# Tuning a minibinder against a helix-turn-helix protein

The target is an HTH cro/C1-type domain-containing protein, and the sequence shown may be just one domain of it.

Target sequence: MPDAEKELETVTSEIEAGIKAALVKHNISQAELSYLINENRPQITQAIKGYPGKRFVLIRKKIYQELNMN

Starting binder, 77 residues: NNLFDKLSKKEKLELLLIIIKIFKKIMAEIFDEAGDILEKLGASDDEKNRVGEELYKIQKKIYKILREILKEIKKEQ

The site has two main patches: a helix near the target's N-terminus, carrying A4, E7 and L8, and a loop around Y51 and P52. Both binder helices reach both patches.

All structures and binding effects here are computed rather than measured. Each variant is built on, and compared with, the parent sequence, meaning the best design so far. Edited positions always belong to the binder.

## The target's N-terminal helix and Y51 loop

We begin with I to D at position 20, in binder helix 1, where isoleucine packs against target A4, E7 and L8. Swap in aspartate and the binder ends up weaker in the prediction. It still touches L8 but sits close to the negative E7, and binder L17, K21 and K24 each lose some packing. Like charges probably repel where a nonpolar side chain fitted.

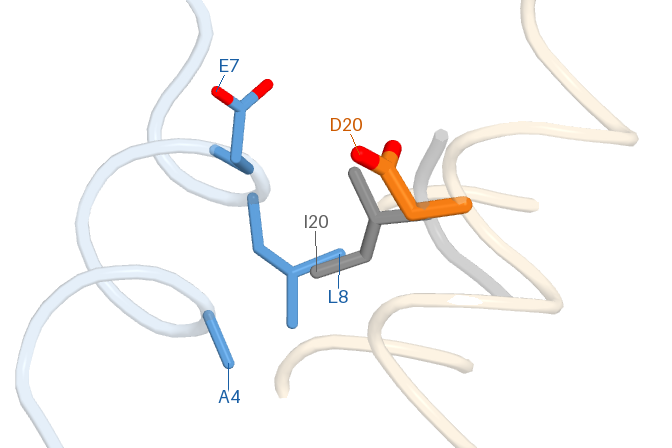
I to D at position 20 beside target A4, E7 and L8, with the old side chain gray, the new one orange and target residues blue. These views use one predicted model apiece and draw its polar contacts as dashes; the text follows the consensus of the predictions, so the two can differ.

The next variant combines K to W at position 9 with D to W at position 32, both in helix 1. K9 has no steady contact, while D32 rests on target G53 and K54 and hydrogen bonds to the K54 backbone. This variant is predicted to bind far worse, with no reliable bound arrangement. Tryptophan may be too bulky at 32, but the edits cannot be separated.

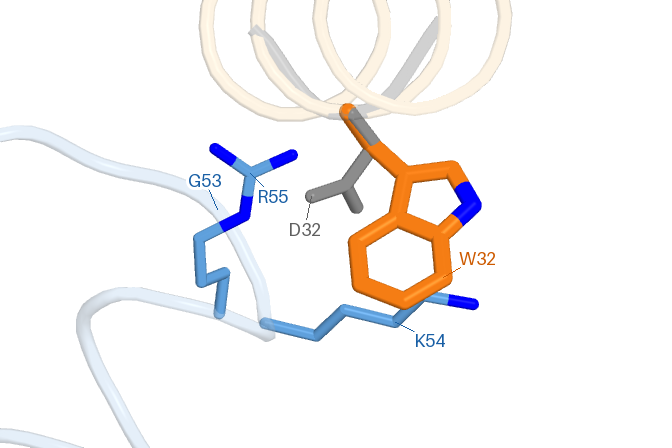
D to W at position 32 near target G53, K54 and R55, with the variant laid onto the earlier design's pose.

In helix 2 come Y to L at position 56 and Q to N at position 59. Binder Y56 lies against target Y51, and Q59 against target P52. The modelled bond with the target is weaker than in the parent sequence. Leucine reaches target T12 and Y51, but asparagine only grazes T12. Binder E53 gains a salt bridge to target K49, while binder N49 loses its hydrogen bond to target Q46. Smaller side chains may cover the loop less well.

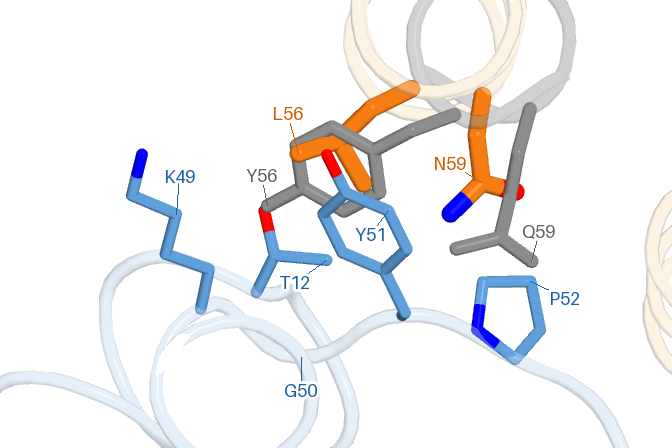
Y to L at position 56 and Q to N at position 59, with target T12, K49, G50, Y51 and P52.

Next is F to W at position 31, whose ring packs from helix 1 onto target Y51 and P52. With the parent sequence as the baseline, this edit sharply lowers predicted affinity, and the binder finds no dependable placement. The larger double ring probably suits this space poorly.

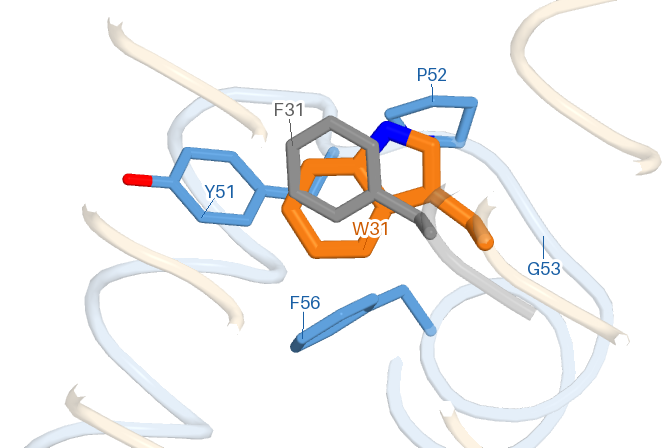
F to W at position 31, with target Y51, P52, G53 and F56.

Now take G to Y at position 52, in helix 2, where glycine only brushes target Y51. Swap in tyrosine and the predicted result is a stronger binder. The ring packs on target Y51 and F56, and binder N49 gains hydrogen bonds to target N40 and Q43. Tyrosine likely fills room that glycine leaves empty beside two aromatic rings. This variant becomes the parent sequence.

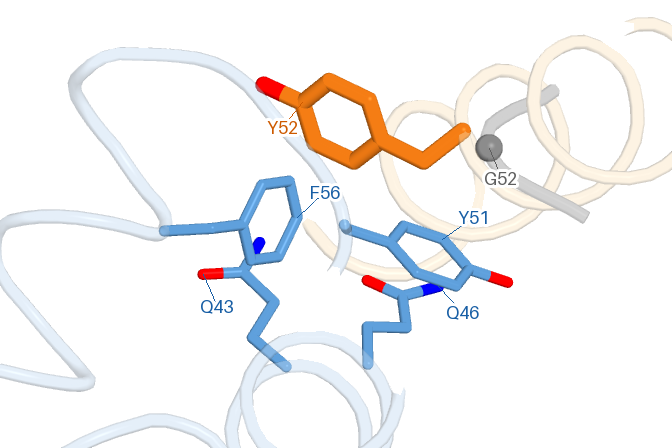
G to Y at position 52, with target Q43, Q46, Y51 and F56.

## The rim and the two patches

I to E at position 18 changes a helix 1 residue with no steady target contact. The variant is predicted to bind about equally, so the parent sequence stays. Glutamate makes no steady contact either, which probably explains why a charge is tolerated here but not two positions along.

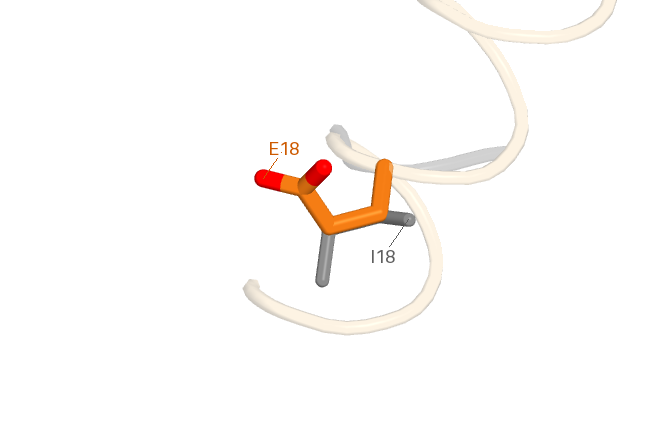
I to E at position 18, with no target residue close enough to be drawn.

The following variant pairs E to K at position 53 with Q to N at position 59. Binder E53 skims target Q46 and Y51, and Q59 rests on target P52. The computed bond is about as strong as in the parent sequence, and neither edit is kept. Lysine skims the same residues, asparagine loses touch, and binder Y56 gains a hydrogen bond to the target's K49 backbone. Position 53 seems too peripheral for its charge to matter much.

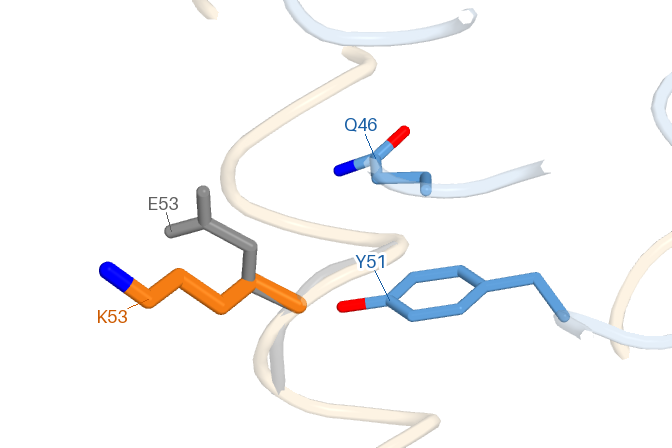
E to K at position 53, with target Q46 and Y51.

D to P at position 32 comes with R to Y at position 67. D32 holds target G53 and K54, while R67, in helix 2, packs on target L8. Against the parent sequence, the pair lowers expected affinity greatly and leaves no trustworthy pose. Proline lacks the backbone hydrogen a helix needs and could distort helix 1, though tyrosine may share the blame.

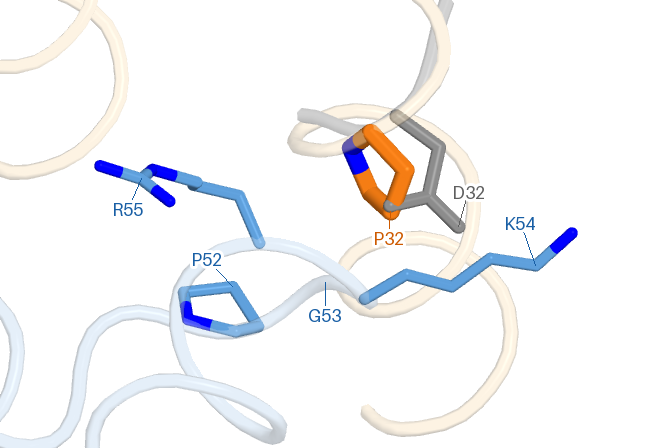
D to P at position 32 near target P52, G53, K54 and R55, with the variant laid onto the earlier design's pose.

L to F at position 66 enlarges a helix 2 residue that now just grazes target L8. Swap it in and the binder is predicted to bind much like the parent sequence, which stays. Phenylalanine does pack on L8, but other binder residues already cover that leucine, so there may be little to gain.

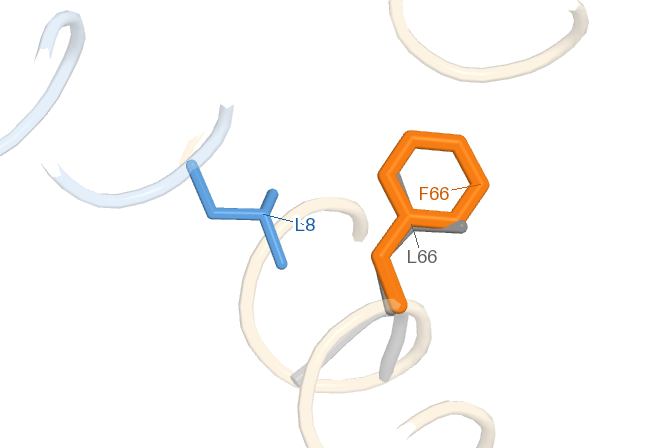
L to F at position 66, with target L8.

F to W at position 31 returns, now with E to S at position 53. F31 sits on target Y51 and P52, and E53 lightly touches target Q46 and Y51. The variant binds far worse in the prediction. Tryptophan contacts target Y51, P52 and F56, serine stays marginal, and binder N49 loses its hydrogen bond to target N40. Given its earlier result alone, tryptophan is the likelier cause: touching more residues need not mean fitting better.

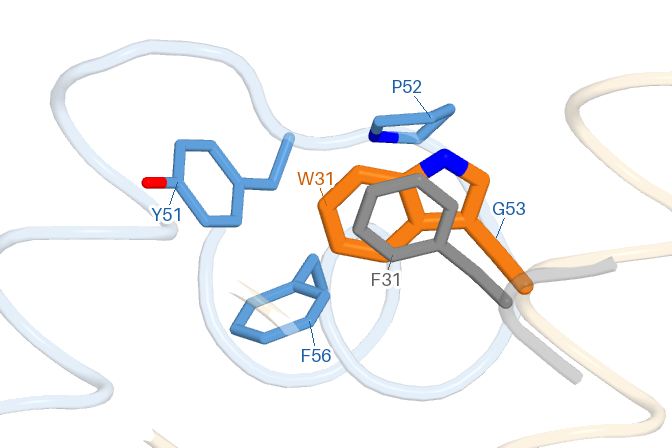
F to W at position 31, shown with target Y51, P52, G53 and F56.

Y to R at position 63 replaces a helix 2 ring that packs on target L8 and V11. The predicted bond is about as strong as in the parent sequence, so the edit is set aside. Arginine packs on L8 and hydrogen bonds to its backbone, while V11 drops out and binder L70 loses contact with L8. The gains and losses may cancel.

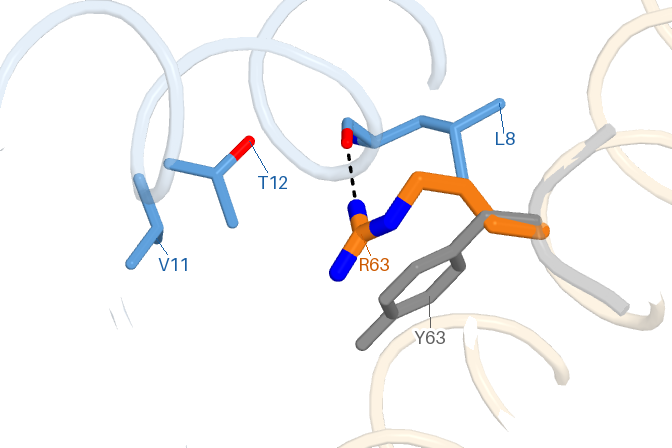
Y to R at position 63, with target L8, V11 and T12.

## Around the loop and the Q43 helix

G to T at position 35 alters a helix 1 residue with no steady hold on the target. Relative to the parent sequence, it raises predicted affinity. Threonine makes no steady contact itself, so its own contacts do not explain the gain. Elsewhere, binder F31 reaches target F56, and binder D45 and N49 gain contacts with target Q43. Replacing a flexible glycine may subtly reposition the helices. This is the new parent sequence.

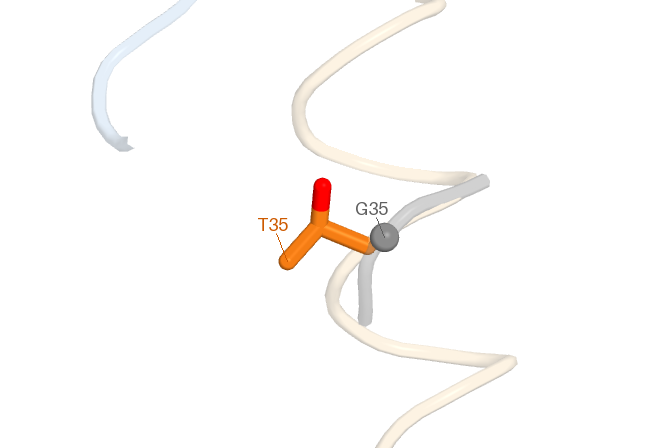
G to T at position 35, with no target residue near enough to be drawn.

Q to N at position 59 now appears alone, shortening the side chain that rests on target P52. Swap it in and modelled binding stays much as it is, so the parent sequence is unchanged. Asparagine loses P52, while binder Y56 again hydrogen bonds to the target's K49 backbone. The P52 contact looks dispensable here, suggesting that leucine at 56 caused the earlier decline, although that variant had a different parent.

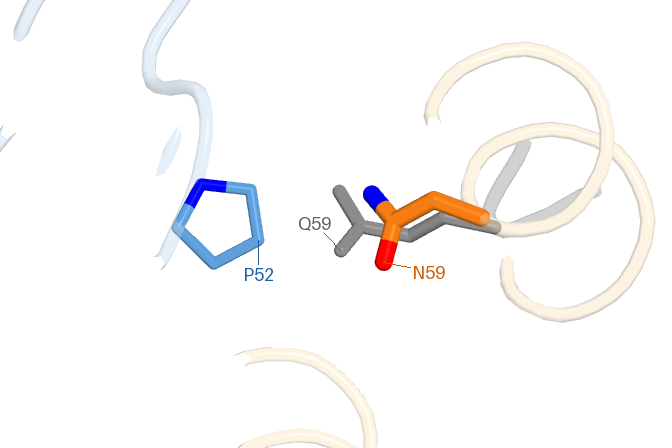
Q to N at position 59, with target P52.

Next, D to E at position 32 accompanies Y to W at position 63. D32 contacts target G53 and K54, and Y63 packs on target L8. The variant is expected to bind far worse. Glutamate keeps the K54 backbone hydrogen bond but loses G53, and tryptophan touches L8 and V11. Binder K24 and D45 lose hydrogen bonds to target E7 and Q43, respectively. Either larger side chain could be nudging the binder out of place.

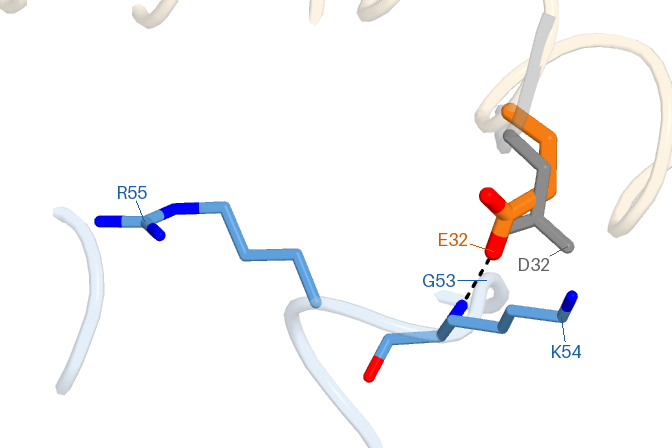
D to E at position 32, with target G53, K54 and R55.

Another helix 2 variant joins D to E at position 45 with Y to G at position 52. Binder D45 packs on target N40 and hydrogen bonds to Q43, while binder Y52 lies against target Q46, Y51 and F56. The predicted bond is far weaker than in the parent sequence. Both replacements make only faint contact, and binder F31 loses target F56. Removing the ring that helped earlier probably accounts for part of this, and glutamate may add to it.

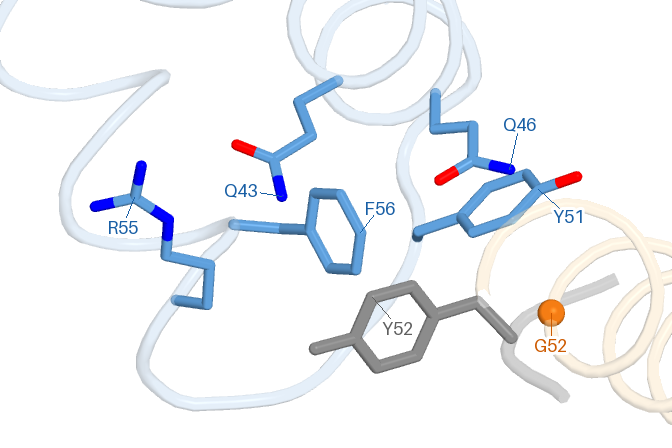
Y to G at position 52, with target Q43, Q46, Y51, R55 and F56.

N to S at position 49 is paired with Y to W at position 56. Binder N49 hydrogen bonds to target N40 and Q43, and binder Y56 packs on target Y51. Compared with the parent sequence, the pair raises computed affinity. Serine hydrogen bonds to target Q46, binder D46 takes up a hydrogen bond to target N40, and tryptophan spreads over target T12, G50, Y51 and P52. The broader ring, the rearranged hydrogen bonds or both could be responsible. Both edits enter the parent sequence.

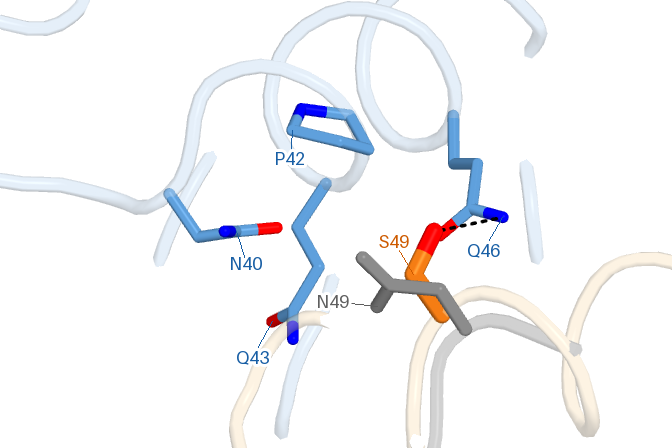
N to S at position 49, with target N40, P42, Q43 and Q46.

M to F at position 27 changes a helix 1 residue that only brushes target P52. Swap in phenylalanine and the binder is predicted to perform like the parent sequence, so methionine stays. The ring comes no more firmly onto P52, and binder R67 and L70 lose contact with target L8. Bulk here apparently adds no useful packing.

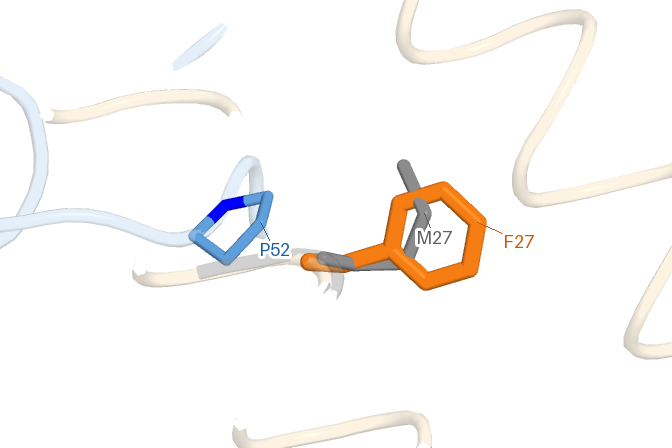
M to F at position 27, with target P52.

## The whole interface

The best design carries G to T at position 35, N to S at position 49, G to Y at position 52 and Y to W at position 56. It is predicted to bind far better than the starting binder, with a confidently modelled interface.

Best design: NNLFDKLSKKEKLELLLIIIKIFKKIMAEIFDEATDILEKLGASDDEKSRVYEELWKIQKKIYKILREILKEIKKEQ

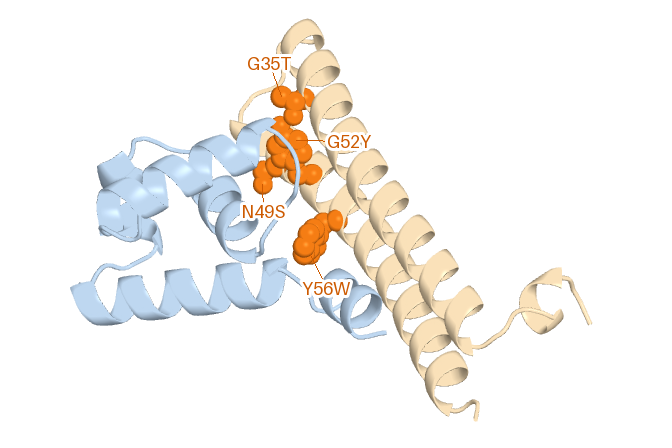
The whole complex, with the target pale blue, the binder pale orange and side chains that differ from the start as orange spheres.

Around target Y51, P52 and F56, the predictions favor aromatic side chains matched to the space: phenylalanine at binder position 31, tyrosine at 52 and tryptophan at 56, the last tested only alongside serine at 49. Beside that patch, binder D45, D46 and S49 supply hydrogen bonds to target N40, Q43 and Q46. Threonine is preferred to glycine at 35, apparently indirectly. Aspartate is the safest choice at 32, against the target's K54 backbone, since every variant replacing it fares far worse, though always with a second edit.

Along the target's N-terminal helix, the favored design keeps nonpolar packing from binder L17, I20, L66 and L70, with K24 and K74 forming salt bridges to target E7 and E5. Binder positions 18, 27, 53, 59, 63 and 66 each accept a change without predicted gain. The predictions argue against a negative charge at 20, tryptophan at 31, glycine at 52 and, less certainly, leucine at 56.